User: A methionine on one strand of my target meets both a strand and a helix of a 79-residue minibinder. The target is a bacterial FMN-binding protein related to pyridoxamine 5'-phosphate oxidase.

Target sequence: MNEKILEILKYEGPAPFVTNGRDGVHMVSTWNSYIEVEDNNFLIPVGGLYKTQENIQNGGEVQMIIGSKEVMGISHMGAGFLLKGTAVFEFEGKRFEKTKSRFEWARAVMVFHINEEYELI

Starting binder: RELPDDDENLVYLELDEEQFGGDMDAARARLDLAAVLGLTRYVIVEPAGPGSTELRELARFDTREEAEAFIERYIAERR

Folding the sequences together gives this model.
Amino acid sequence: MNEKILEILKYEGPAPFVTNGRDGVHMVSTWNSYIEVEDNNFLIPVGGLYKTQENIQNGGEVQMIIGSKEVMGISHMGAGFLLKGTAVFEFEGKRFEKTKSRFEWARAVMVFHINEEYELI
Amino acid sequence: RELPDDDENLVYLELDEEQFGGDMDAARARLDLAAVLGLTRYVIVEPAGPGSTELRELARFDTREEAEAFIERYIAERR
């Protein structure tokens, strides 16, 4: 995992993401503090996200922005990345149990496999 | 004048019921992602019911300023 991405995740911030669906692009969000890193994956607790789940099950790509004004960017304070990849929802297993222990309301864990990263600022 | 009828630039922004009291930094971050992706038309939606993949449209805007203002009011009213 990119070291600057790991630094960004040390600070609270919103982390919006989209999925491509047959009906169009659907946007939801999570928080930096909810994200757990496992190798090159983000583990994200799922409470709702039913339309997002549908889009992913139909093969939709995931695109997310993460950022923090507390991390130095390319030339100024404030770093951000566009992350692209794929995801799966897990409703049981080790990743789900770890997620459930942190977030009692979680019905699943979204495992976001990051394939591409782009530093924006 | 015709309104754009171009689904390519459309983004559906789901308001998460569990985040009703969220801050405007989250709303602005969503709009920033839309801008990065070249999505210029905003449809504000929520799930039609618990567990539903069906969405209810709350509002539709062609400018970031209008979408941001609506989200701010919506969040404030749900507190």

How do the two fit together?

Advisor: That methionine is target M27. The binder's first strand pairs with the backbone of target V25 and M27, while its first helix covers a nonpolar patch that includes target P16, V18, M27 and I65. The structures and binding effects here are a prediction model's presumably sensible guesses, and none is a measurement.

User: What does the replacement V45L do as a first step?

Advisor: Binder V45, in the second strand, only grazes target H26. With leucine, predicted binding is much weaker, so valine stays. Leucine also just grazes H26, while binder T53 loses target E54 and binder L55 loses target H26. The extra bulk may displace its neighbours.

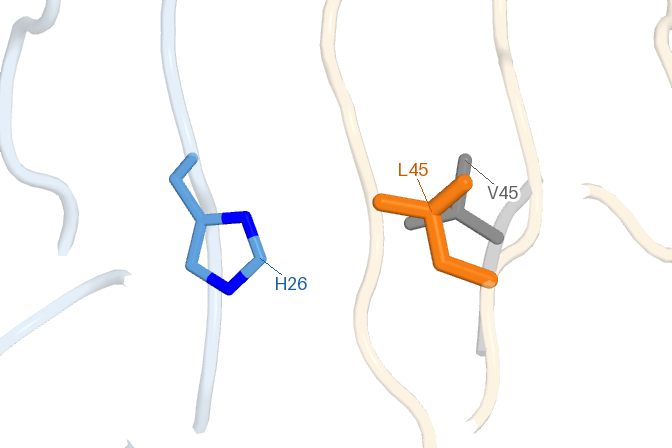
V45L beside target H26, with the old side chain gray, the new one orange and the target blue. Here and below, any dashes link polar atoms that lie close in one sampled model; only those that persist from model to model count as bonds in the text.

User: What about E14R with D25T?

Advisor: Binder E14, in the first strand, hydrogen-bonds to target H26, rests against H26 and V28, and pairs with M27's backbone. Binder D25, in the first helix, skims target P14. The pair is predicted to diminish binding sharply and is dropped. No reliable pose emerges. Charge reversal beside the histidine could be responsible, but neither replacement is isolated.

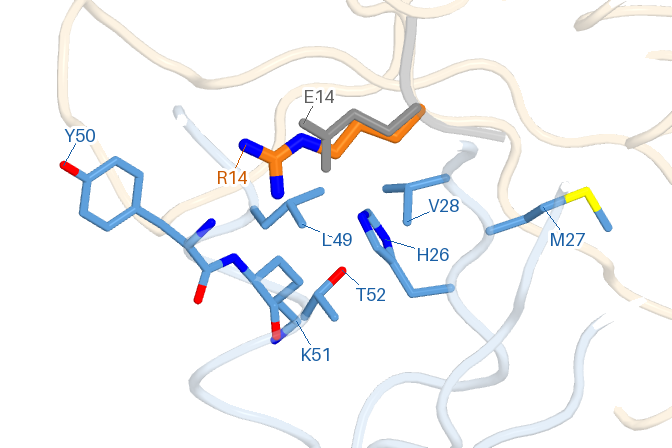
E14R laid onto the earlier design's pose, near target H26, V28, Y50 and K51.

User: And R30M?

Advisor: Binder R30, in the first helix, lies against target P16, M27 and V28. Predicted binding is stronger with methionine, making this the best design so far. M30 keeps those partners and adds target S29. Binder V11 and D16 also gain target V25 and L49 respectively, and binder Q19 forms a backbone hydrogen bond with target W31. This largely nonpolar patch probably prefers a flexible chain without a charge.

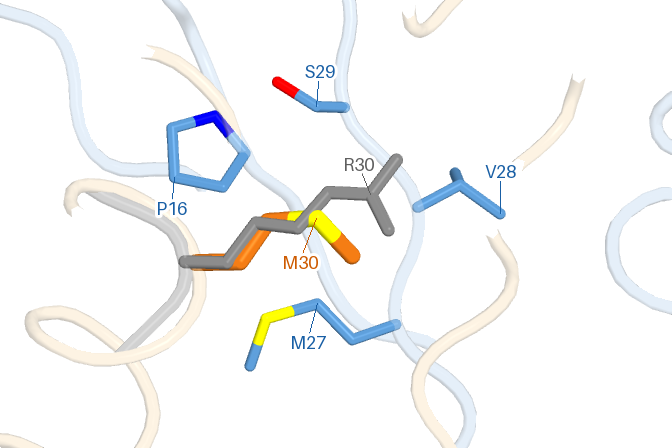
R30M among target P16, M27, V28 and S29.

User: Building on M30, what do Y12R and T53S do?

Advisor: Binder Y12, in the first strand, touches target D23 and G24 and pairs with the V25 and M27 backbone. Binder T53, in a loop, meets target Y50 and E54. Predicted binding is essentially unchanged, and neither is kept. Arginine hydrogen-bonds to target D23's backbone and serine to target E54, but these bonds may merely replace ones to water.

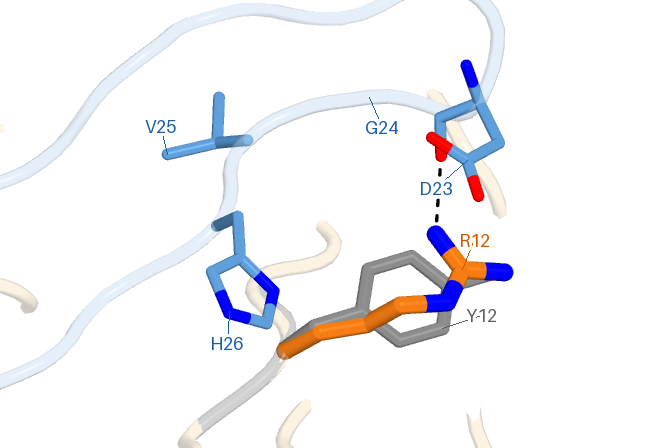
Y12R alongside target D23, G24, V25 and H26.

User: How about F20I with A34V?

Advisor: Binder loop residue F20 brushes target S29 and W31, and binder helix residue A34 scarcely reaches target M27. Predicted binding stays about level, so both are left behind. Isoleucine just brushes W31 and valine settles against M27. Contacts elsewhere with target V18, L49 and W105 drop out, perhaps cancelling any gain.

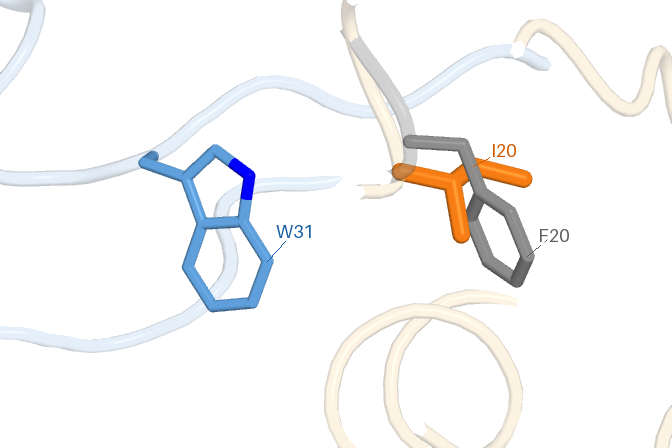
F20I near target W31.

User: What happens with V11W?

Advisor: Binder V11, in the first strand, sits against target V25 and M27. Tryptophan is predicted to diminish binding, so valine remains. The ring reaches the same partners, but binder Y12 trades target G24 for H26, and binder L13 and T53 lose target M27 and E54 respectively. Crowding along the paired strands is a plausible cause.

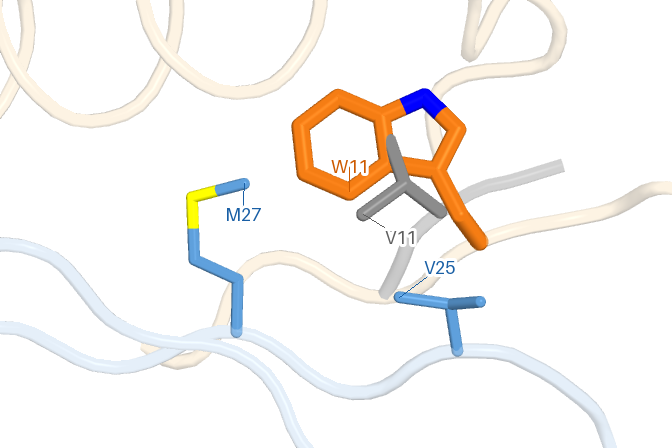
V11W beside target V25 and M27.

User: And Y12R by itself?

Advisor: The binder's tyrosine still lies against target D23 and G24. This step leaves predicted binding about the same and is not adopted. Arginine again bonds to target D23's backbone and preserves the strand pairing, which may matter more than the side chain.

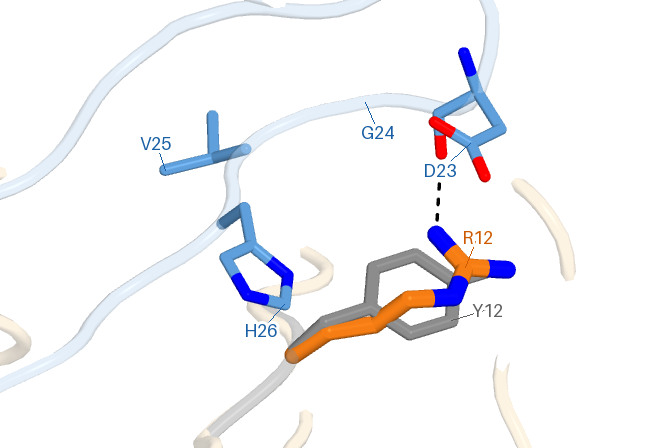
Y12R with target D23, G24, V25 and H26.

User: What does L13I do?

Advisor: Binder L13, in the first strand, leans on target M27. Predicted binding hardly changes, and leucine stays. Isoleucine only skims M27, and binder V11 loses target V25, suggesting that the packing here has some slack.

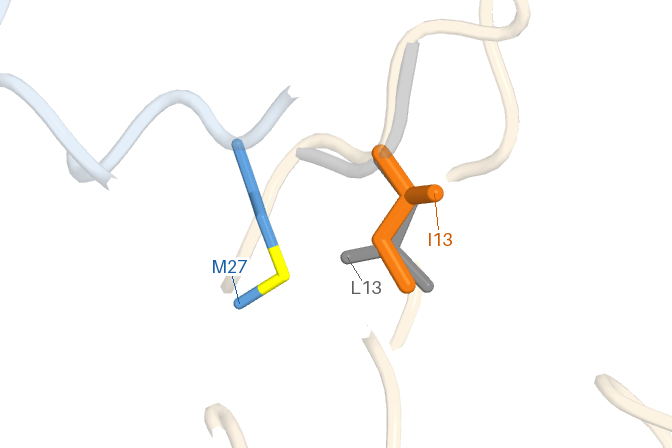
L13I next to target M27.

User: Suppose E14W and M30Y come together?

Advisor: Binder E14 supplies the hydrogen bond to target H26, and binder M30 covers target P16, M27, V28 and S29. Predicted binding is greatly reduced, and both are discarded. The pose is too uncertain to assign contacts. The large rings may not fit around the target strand, though their separate effects are unknown.

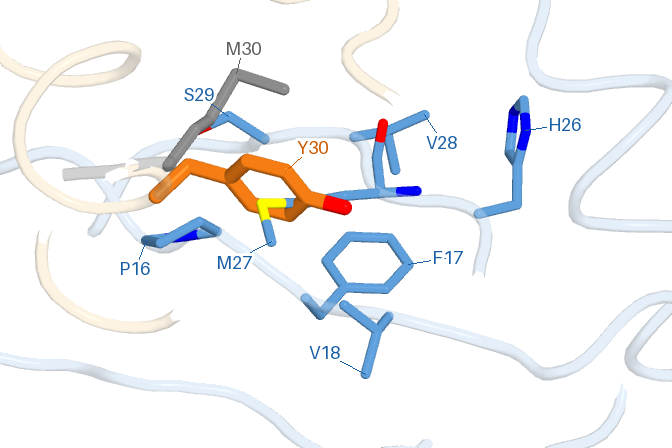
M30Y laid onto the earlier design's pose, near target P16, M27, V28 and S29.

User: What about M30L?

Advisor: The binder's methionine spans target P16, M27, V28 and S29. With leucine, predicted binding is weaker, so M30 stays. Leucine touches the same residues, and binder D25 gains target P14, so the contacts do not explain the loss. An unbranched chain may simply follow this surface better.

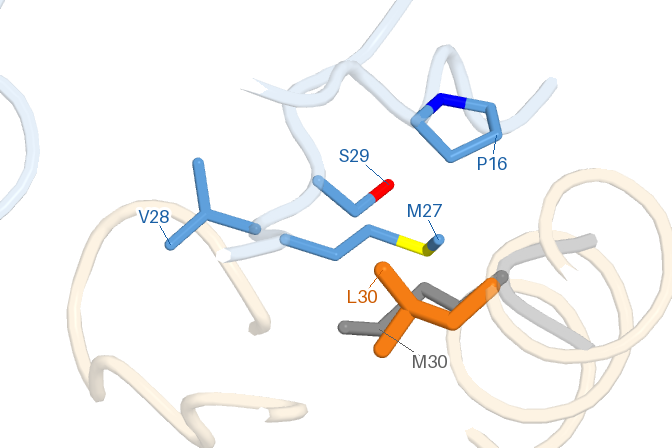
M30L among target P16, M27, V28 and S29.

User: And E18S?

Advisor: Binder E18, in a loop, makes only glancing contact with target Y34 and G48. Predicted binding is about unchanged, and serine is not kept. It lightly brushes target Y34, G47, G48 and W105, and is probably too small to press against them.

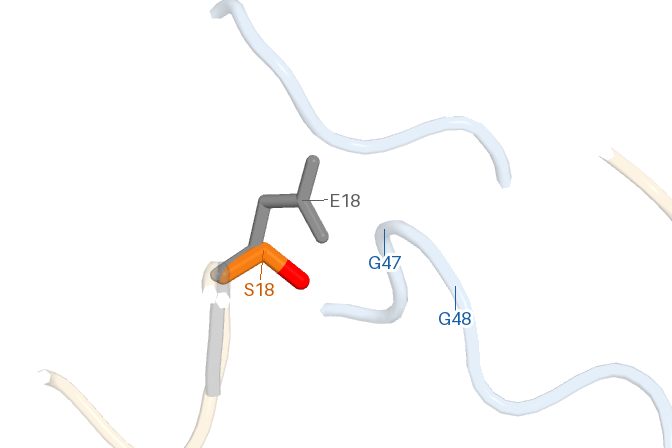
E18S near target G47 and G48.

User: How do E18Y and V36R fare?

Advisor: Binder E18 has those same faint contacts, while binder V36, in the first helix, rests on target I65. Together the replacements are predicted to boost binding, and both join M30 in the best design so far. Tyrosine lies against target G47, G48 and W105, arginine reaches target L120 instead of I65, and binder Y12 gains target H26. Glycines and a tryptophan plausibly offer a flat seat for a ring, but either replacement could account for the gain.

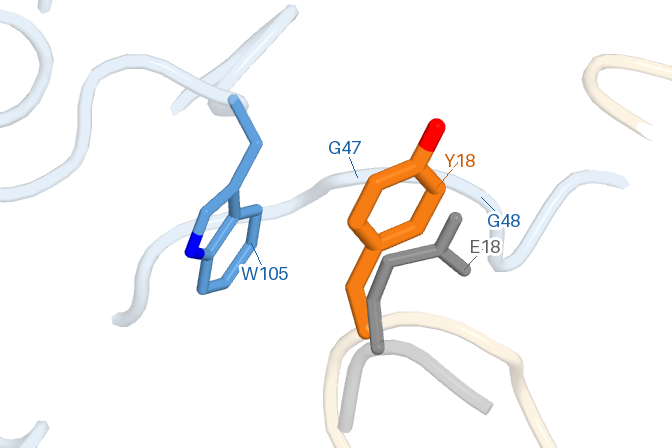
E18Y with target G47, G48 and W105.

User: On that design, what do Y12R and T53S do?

Advisor: Binder Y12 now touches target D23 and H26, and binder T53 touches target Y50. Predicted binding is again little changed, so neither is carried forward. The hydrogen bonds to target D23 and E54 reappear, and binder Q19 bonds to target T30. Losing the tyrosine's packing may offset these additions.

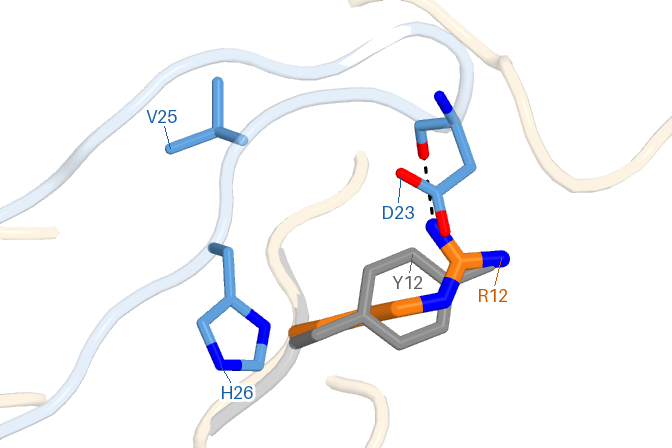
Y12R beside target D23, V25 and H26.

User: What about L33F?

Advisor: Binder L33, in the first helix, nestles among target P16, F17, V18, M27 and I65. Phenylalanine leaves predicted binding about the same, so leucine stays. The ring loses target F17 and adds Q63, M64 and L82. Leucine may already fill this hollow well enough.

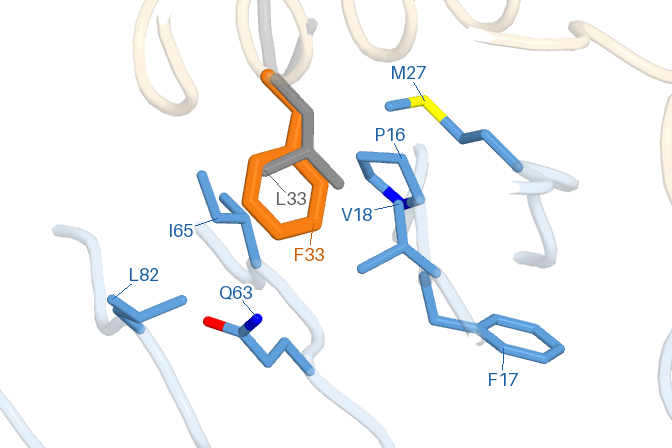
L33F among target P16, F17, V18, M27, Q63, I65 and L82.

User: And D5T with L13I?

Advisor: Binder loop residue D5 has no consistent partner on the target, while binder L13 leans on target M27. There is no appreciable change in predicted binding, and the pair is set aside. Threonine finds no partner either, and isoleucine again loosens the M27 contact, apparently at little cost.

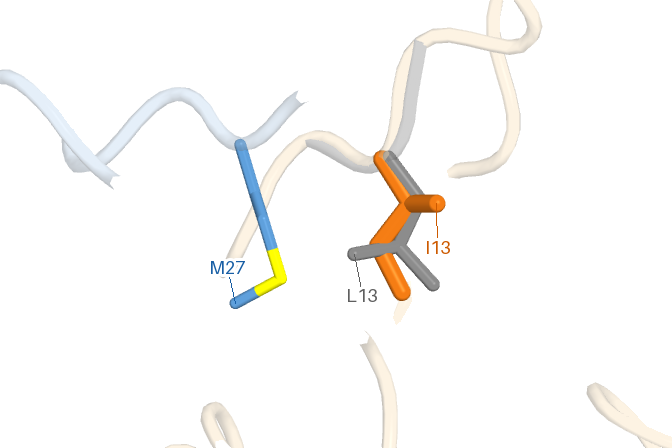
L13I beside target M27.

User: What comes of R1D with Y12L?

Advisor: R1, at the binder's tip, makes no lasting target contact, and binder Y12 rests on target D23 and H26. Predicted binding is roughly unchanged, and neither is retained. Aspartate likewise stays free of the target, leucine keeps the tyrosine's partners and backbone pairing, and binder Q19 bonds to target T30. Binder position 12 seems not to need a ring.

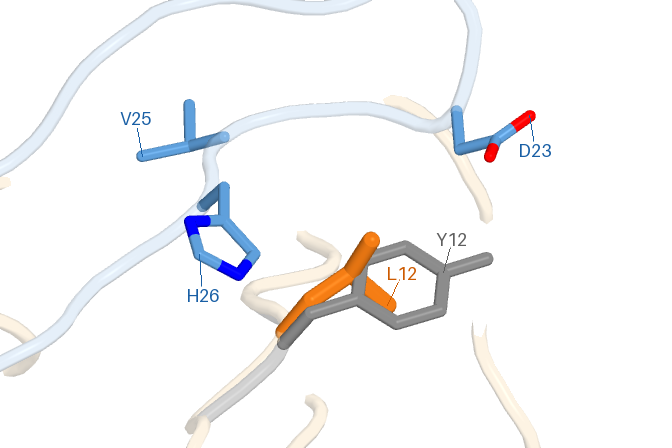
Y12L alongside target D23, V25 and H26.

User: How about E14M with L33I?

Advisor: Binder E14 hydrogen-bonds to target H26, and binder L33 contacts target P16, F17, V18, M27 and I65. Predicted binding is far weaker, so both originals stay. Methionine keeps the packing and backbone pairing but loses the H26 bond, while isoleucine loses target F17 and V18. Binder Y12 and D16 also let go of target H26 and L49 respectively. The missing bond, the poorer filling of the hollow, or both could be the cause.

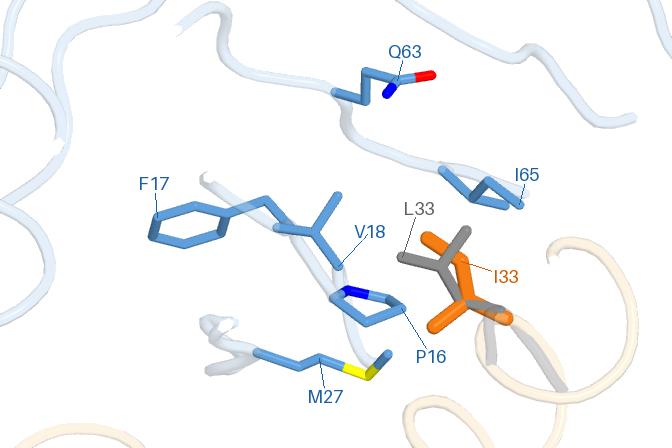
L33I among target P16, F17, V18, M27, Q63 and I65.

User: Which design is best overall, and what does this target want?

Advisor: The best carries E18Y, R30M and V36R. Its predicted binding is much stronger than the starting design's, and its interface is modelled with confidence.

Final binder: RELPDDDENLVYLELDEYQFGGDMDAARAMLDLAARLGLTRYVIVEPAGPGSTELRELARFDTREEAEAFIERYIAERR

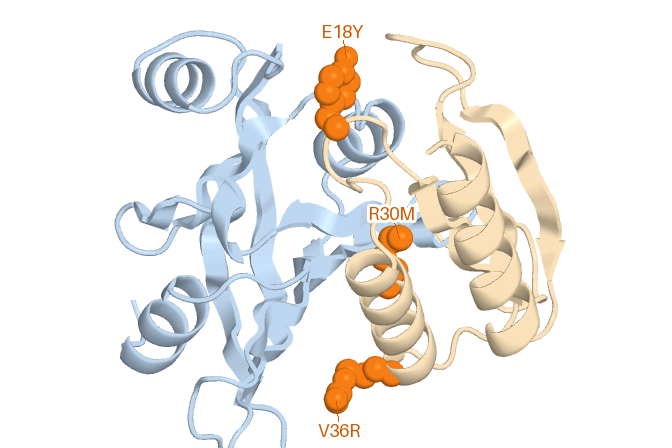
The whole final complex, with the target pale blue, the binder pale orange and the side chains changed by E18Y, R30M and V36R as orange spheres.

The predictions favor a binder strand whose positions 12 and 14 pair with the backbone of target V25 and M27, beside a helix that covers the nonpolar patch around M27. On that helix, methionine at 30 has the clearest support, outperforming both arginine and leucine, and position 33 accepts leucine or phenylalanine. Binder Y18 against target G47, G48 and W105, and binder R36 against target L120, are favored as a pair.

On the binder's first strand, the predictions favor compact valine at 11 and tolerate tyrosine, arginine or leucine at 12. Glutamate at 14, bonded to target H26, looks worth keeping: every variant without it has far weaker predicted binding, although each also carries a second replacement. The choices to avoid in the binder are tryptophan at 11, leucine at 30 or 45 and, less certainly, tyrosine at 30 and isoleucine at 33. Extra hydrogen bonds from binder positions 12 and 53 bring no clear predicted gain.